Substitutions in a nanobody directed at a GxxExxY protein

The site on this GxxExxY protein, from the Patescibacteria group, posed a mixed chemical problem. Aromatic and other nonpolar side chains lay among charged ones, across helix, strand and loop, so a binder had to cover greasy surface without burying polar groups that lacked partners. A script made substitutions in a 125-residue nanobody, each time starting from the best design so far, called the baseline. All structures and outcomes were computed, and none was measured.

Target sequence: MENGKVVYKELSYEIMGAIFEVFKELGYGFKERYYEDAIAKEFSNRGIKFKRQISCKLMYKGEAIGSYRFDFLVEDKIIIELKKGDYFSRNNITQALQYLKTANLRLAILVNITSNGVKFKRILNIA

Starting nanobody, numbered sequentially rather than by an antibody scheme: QVQLVESGGGSVQAGGSLRLSCAASGTTDDIYTMGWFRQAPGKEREGVAALLIFKPRTYYADSVKGRFTVSLDNAKNTVYLQMNSLKPEDTALYYCAAGSILTDWSTLQKSMEYWGQGTQVTVSA

Modelled complex:
Amino acid sequence: MENGKVVYKELSYEIMGAIFEVFKELGYGFKERYYEDAIAKEFSNRGIKFKRQISCKLMYKGEAIGSYRFDFLVEDKIIIELKKGDYFSRNNITQALQYLKTANLRLAILVNITSNGVKFKRILNIA
Amino acid sequence: QVQLVESGGGSVQAGGSLRLSCAASGTTDDIYTMGWFRQAPGKEREGVAALLIFKPRTYYADSVKGRFTVSLDNAKNTVYLQMNSLKPEDTALYYCAAGSILTDWSTLQKSMEYWGQGTQVTVSA
Repeated sequence: MENGKVVYKELSYEIMGAIFEVFKELGYGFKERYYEDAIAKEFSNRGIKFKRQISCKLMYKGEAIGSYRFDFLVEDKIIIELKKGDYFSRNNITQALQYLKTANLRLAILVNITSNGVKFKRILNIA
Repeated sequence: QVQLVESGGGSVQAGGSLRLSCAASGTTDDIYTMGWFRQAPGKEREGVAALLIFKPRTYYADSVKGRFTVSLDNAKNTVYLQMNSLKPEDTALYYCAAGSILTDWSTLQKSMEYWGQGTQVTVSA
């Protein structure tokens, strides 16, 4: 953390609070999609604007060779990706950073739903 | 990688006060919980006080409620433990801990990812 500034500090903390509320209510053990759906409802209840299932195309020399999706784009600023489990793969991190660069966005938050709680990791697009 | 350095331990007579400090350094962007734990000789380590750094929620062990206060200086990445009305039974090695996992008080100790070396607090009768 440099100079005490956190990218989108207030919004990111609001997001984290909403996700933690969902975890407190549901606990561990549900399918990943159920957490995604519950988080969408919690965002709506709090007046947090968001889009779901954000698509990104993988391009090679002007042609699409694949695609991948992220769970949320919040306030047109922050990408959220949920995983059930204890870690994010290098592929998950690389895809998030690639999307941030392509979309000219600054922050993604990767969220692990674990038996011990909810873990958050910030991915920053800093040129 | 996060490093935690405690300070402020020492000896004091019963009824006295001490203030512990824990400075966090390194890649602290993903630290969301910080807390104080203690271990007396021959006993298991126990939680003392903790907080969520982005929401004003604090937790305290029953044995220290009303006497200890945990607080955070975000600008300095430093958590404090103000210990008042100290008793001999507060004598212990006090550890600072930090983590990236949001959870309840009962799970907090096992969820902590980073630990300091500890600072000794000794309270004489």

At the start, nanobody CDR1 placed D29 against target M1, D30 against K121 and the backbone of R122, and Y32 against M16 and F120. In CDR2, F54 lay on target Y13 and M16. In CDR3, I101 met target G117 and K119, while L102 rested on F20 and F120 and hydrogen-bonded to V118, backbone to backbone. Binder T103 and T107 engaged target N116, and binder E113 formed a salt bridge with K119.

The model suggested that D29F/Y32I/F54A lowered affinity relative to the starting design. Binder F29 exchanged target M1 for V6, R122 and L124, and binder S100 gained a backbone hydrogen bond with F120. However, the smaller I32 and A54 both lost target M16, and binder T107 left N116. Uncovering the methionine may have cost more than the new contacts returned.

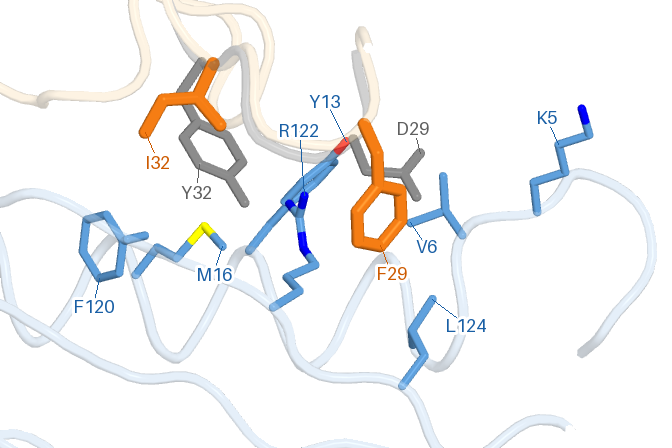
D29F and Y32I, with old side chains in gray, new ones in orange, and target residues including V6, M16, F120 and R122 in blue. Dashes in these pictures mark polar contacts in a single prediction; a bond that most other predictions lack is treated as absent in the text.

Our model estimated that F54P/L102P greatly diminished binding. The mutant could not be placed reliably on the target, so its contacts were unknown. Proline lacks an amide hydrogen and restricts the backbone, which could have disrupted the pairing of binder position 102 with target V118, although the two substitutions were not separated.

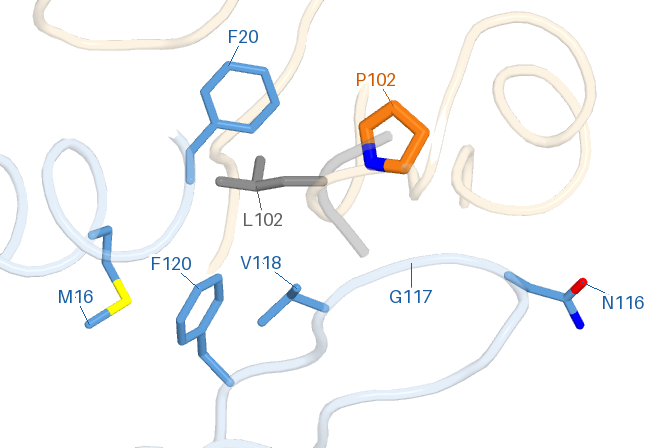
L102P beside target F20, V118 and F120.

After D30G/S100T, the predicted interface was far less stable, and no dependable binding geometry emerged. Glycine removed the acidic CDR1 side chain that had lain against target K121. Threonine added a branch in CDR3, where serine had only grazed target V118, K119 and F120. Either lost attraction or crowding along this strand could have been responsible.

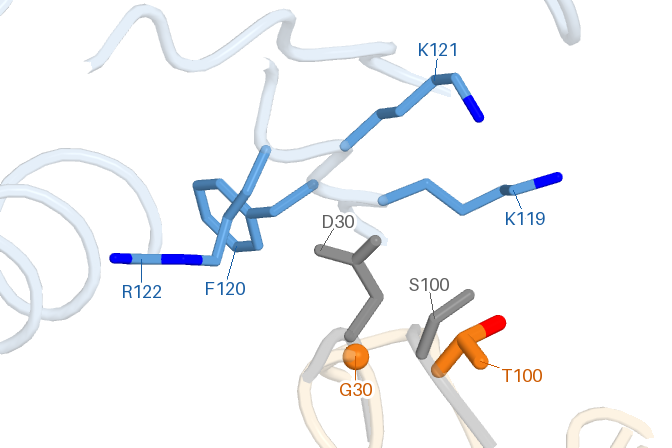
D30G and S100T along target K119, F120, K121 and R122.

Carrying S100K/L102N/T103F, the nanobody was predicted to bind far more weakly than the baseline, and its position on the target was unresolved. These CDR3 substitutions put a positive charge near target K119, a polar amide where leucine had covered F20 and F120, and a bulky ring where threonine had bonded to the N116 backbone. Any of them might have done the damage.

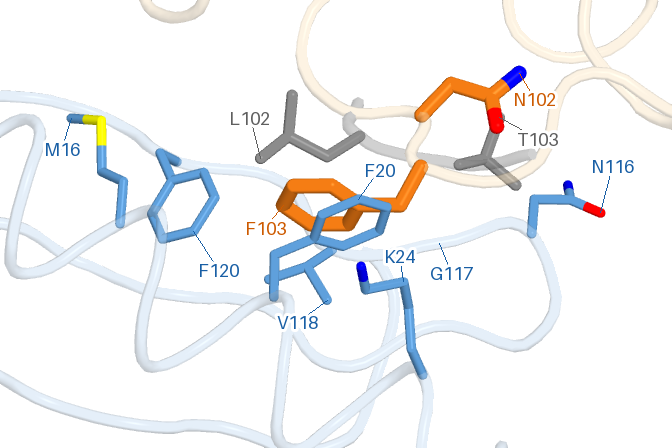
L102N and T103F, laid onto the earlier design's pose, near target F20, N116, V118 and F120.

The modelled grip of the F54P/T107R mutant was tighter than before, and it became the baseline. Binder P54 kept the contacts that phenylalanine had made with target Y13 and M16, and R107 lay against N116 as threonine had, while binder D29 left M1. These contacts did not explain the gain. The tolerance of P54 did, however, point to L102P as the likelier cause of the earlier double-proline loss.

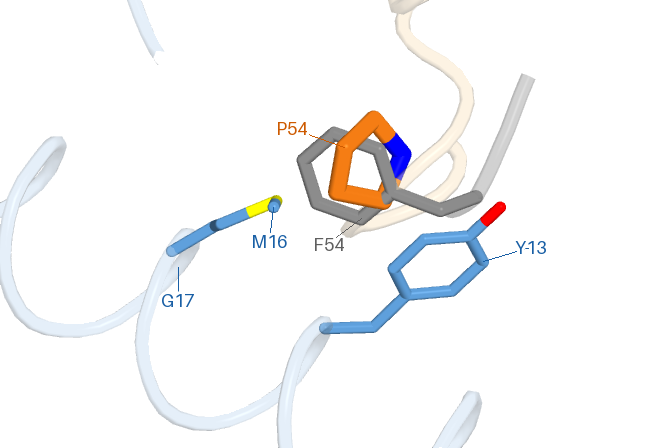
F54P beside target Y13, M16 and G17.

For K55R/R57H/T103N, predicted affinity was diminished versus the baseline. In CDR2, R55 remained near the like-charged target R46, whereas H57 removed a positive charge from beside target K24 and made no steady contact. Binder N103 kept the hydrogen bond to the N116 backbone, but R107 no longer lay against N116. A poorer fit around this target loop may have outweighed any relief of repulsion.

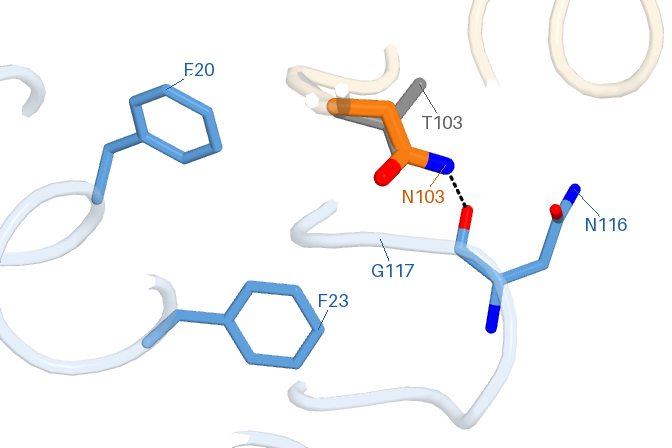
T103N with target F20, F23, N116 and G117.

The model suggested that T28M/D30E/T103Y left affinity far lower, and it yielded no trustworthy arrangement of the complex. Previously, binder T28 had touched target M1, while D30 and T103 had hydrogen-bonded to the backbones of R122 and N116. Such bonds depend on reach, so the longer glutamate or much larger tyrosine may not have fitted.

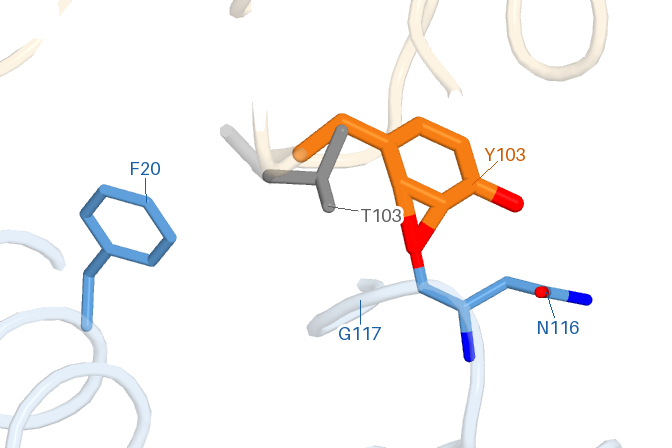
T103Y near target F20, N116 and G117.

Our model estimated that L52F/P54F/R57T left binding about unchanged, and the baseline was kept. Binder F52 covered target F20 as leucine had, F54 retained Y13 and M16, and T57 removed the like charge near K24. Larger CDR2 rings thus found no new partners, although opposing effects could have cancelled.

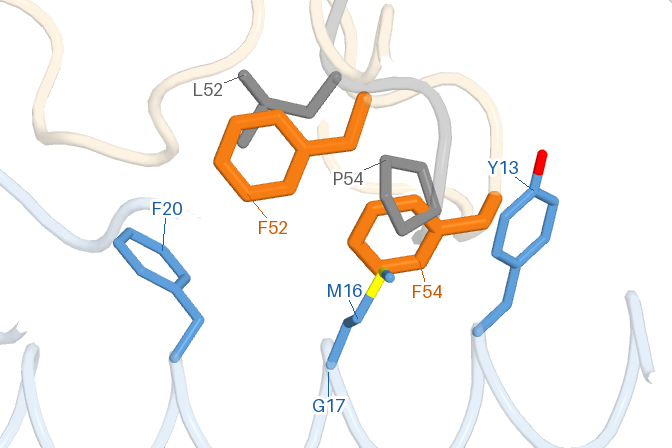
L52F and P54F with target Y13, M16, G17 and F20.

The interface after Y32L/P54Y/L102S was computed to be much less stable, with no reliable placement of the nanobody. The replaced residues had together covered target Y13, M16, F20 and F120. Serine was probably too small and polar to stand in for L102, but the loss of the ring at binder position 32 or the tyrosine at 54 could also have contributed.

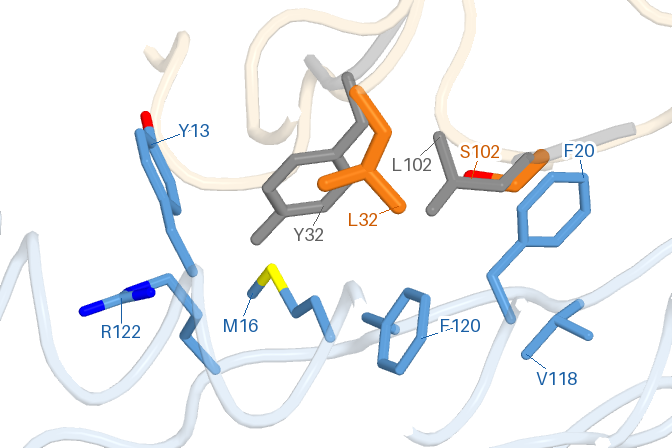
Y32L and L102S among target M16, F20, V118 and F120.

Carrying D104T, the nanobody was expected to bind about as well as the baseline, and the substitution was not adopted. Aspartate and threonine alike only brushed target F20, suggesting that the charge at this peripheral CDR3 position mattered little.

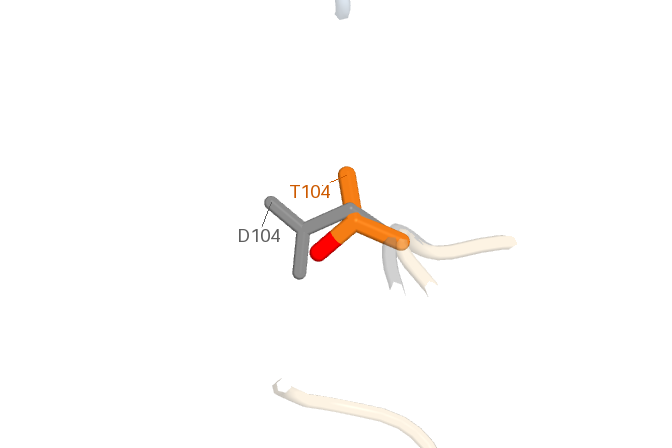
D104T, with no target residue close enough to be drawn.

The predicted grip of the L102A/D104G/E113D mutant was far looser, and its contacts could not be assigned. Binder D104 and E113 had made only glancing contact in the baseline, whereas L102 had sat on target F20 and F120. Trimming that leucine to a methyl group was the most plausible cause, though glycine might also have loosened CDR3.

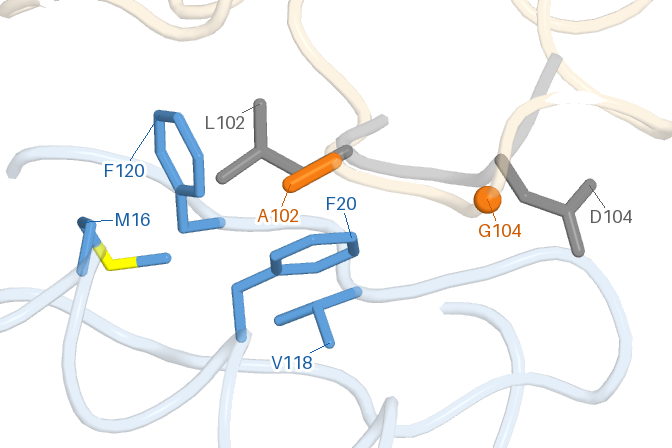
L102A and D104G with target M16, F20, V118 and F120.

For G99S, predicted affinity improved greatly, and this mutant became the baseline. Neither glycine nor serine at this CDR3 position touched the target steadily. Nevertheless, neighbouring S100 gained a backbone-to-backbone hydrogen bond with target F120, and binder R107 now lay on F23 and bonded to the backbone of S115. Serine is less flexible than glycine and may have held the loop in a shape suited to the target strand.

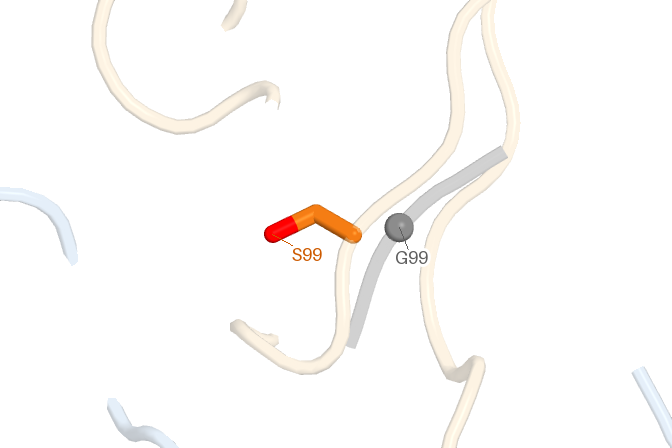
G99S, with no target residue near enough to appear.

The model suggested that Y32F/P56G/D104T raised affinity, and all three substitutions were carried forward. Binder F32 kept target M16 and F120 and added R122, G56 remained out of steady contact, and T104 skimmed F20 and K24. Elsewhere, the backbone of binder D29 bonded to R122, and binder K55 formed a salt bridge with target E14. Removing the hydroxyl may have seated the ring better, and glycine may have let the adjacent K55 reorient, but neither effect was isolated.

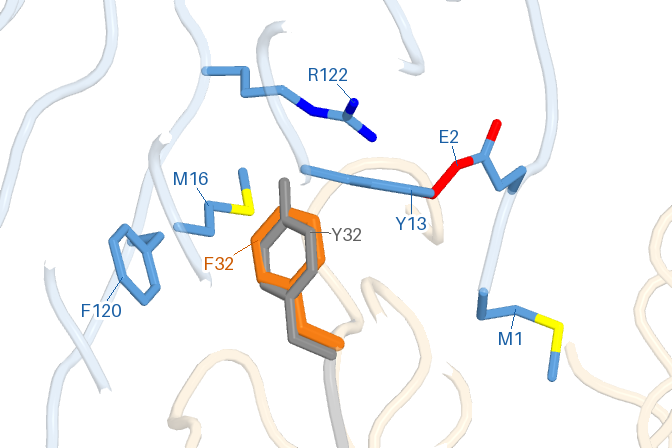
Y32F among target Y13, M16, F120 and R122.

Our model estimated that L102W/T104L diminished binding. Binder W102 kept the baseline leucine's contacts with target M16, F20, V118 and F120, while L104 settled against K24 and S100 against K119. However, binder L52 lost F20, R107 lost F23, and the K55 salt bridge to E14 disappeared. The added bulk may have pushed other parts of the nanobody off the target helix.

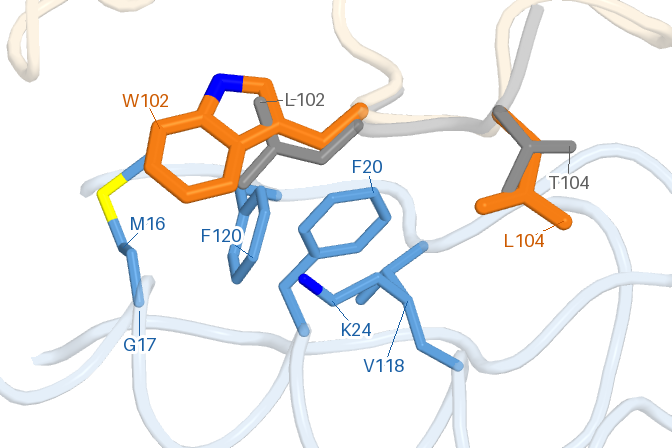
L102W and T104L with target M16, F20, K24 and F120.

After F32M/P54M, the modelled interface was far less stable. Binder M54 extended from target Y13 to M16 and G17, but M32 kept only M16, giving up F120 and R122. Also lost were binder S100's bond with F120, L52's contact with F20 and K55's bridge to E14. A flexible chain at position 32 was plausibly a poor replacement for a flat ring, and removing proline may have altered CDR2.

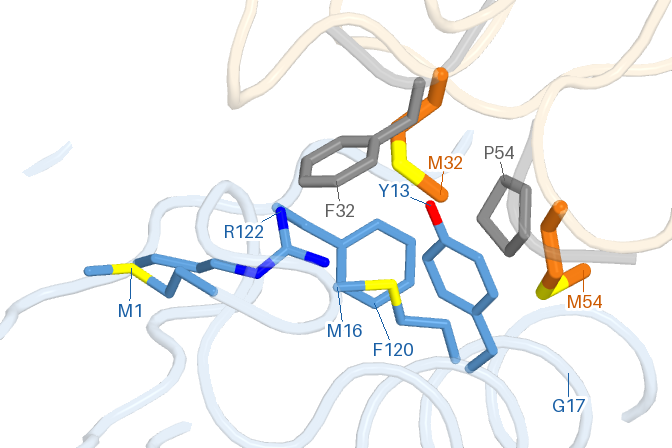
F32M and P54M near target Y13, M16, G17, F120 and R122.

Carrying G26F/F32L/I53G, the nanobody was predicted to be a much weaker binder than the baseline. Its F26 found no steady partner, G53 lost a light touch on target Y13, and L32 held F120 but not M16 or R122. Binder K55, S100 and T104 gained packing, yet the D29 bond to R122, the L52 contact with F20 and the salt bridge to E14 were lost. This again fitted a preference for a ring at position 32, although a more flexible CDR2 could have contributed.

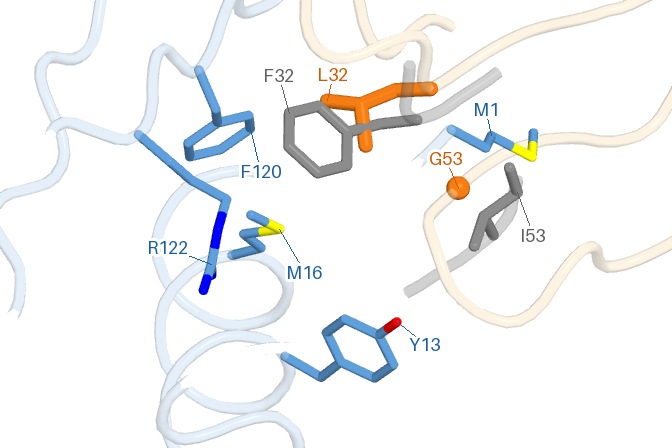
F32L and I53G with target Y13, M16, F120 and R122.

The best design overall carried Y32F/F54P/P56G/G99S/D104T/T107R. Its interface was modelled with confidence, and it was predicted to bind far better than the starting nanobody.

Final sequence: QVQLVESGGGSVQAGGSLRLSCAASGTTDDIFTMGWFRQAPGKEREGVAALLIPKGRTYYADSVKGRFTVSLDNAKNTVYLQMNSLKPEDTALYYCAASSILTTWSRLQKSMEYWGQGTQVTVSA

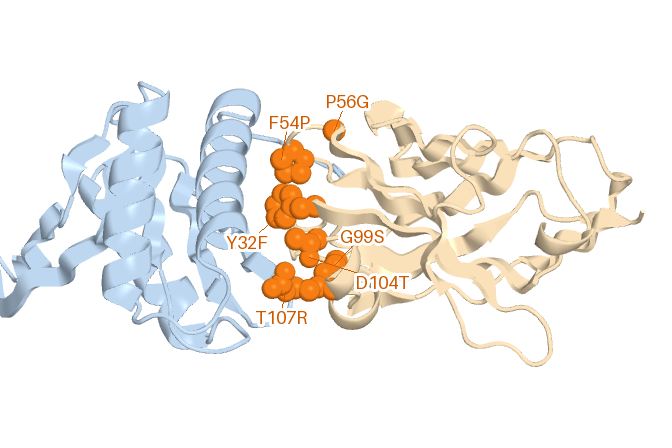
The whole final complex, with the target in pale blue, the binder in pale orange and side chains that differ from the start as orange spheres.

The predictions favored a binder that paired its backbone with the target strand and covered the adjoining nonpolar patch. Binder S100 and L102 supplied the pairing, with target F120 and V118, while F32 and L102 covered M16, F20 and F120 between them. An aromatic ring appeared to suit position 32, and leucine position 102. Serine in place of glycine at 99 gave the only gain traceable to a single substitution, apparently by shaping CDR3. Around this core, the favored design set binder L52 and P54 on the helix, I101 on the strand, and T103 and R107 by target N116, and it paired binder D30, K55 and E113 with the oppositely charged K121, E14 and K119. Position 54 accepted proline or phenylalanine, and 104 aspartate or threonine.

The predictions disfavored nonaromatic side chains at binder position 32, as well as small, polar, proline or oversized replacements for L102. Every mutant that altered D30, S100 or T103 also fared worse. All of these substitutions came with others, so the cautions remained inferences about where a binder had least room for change.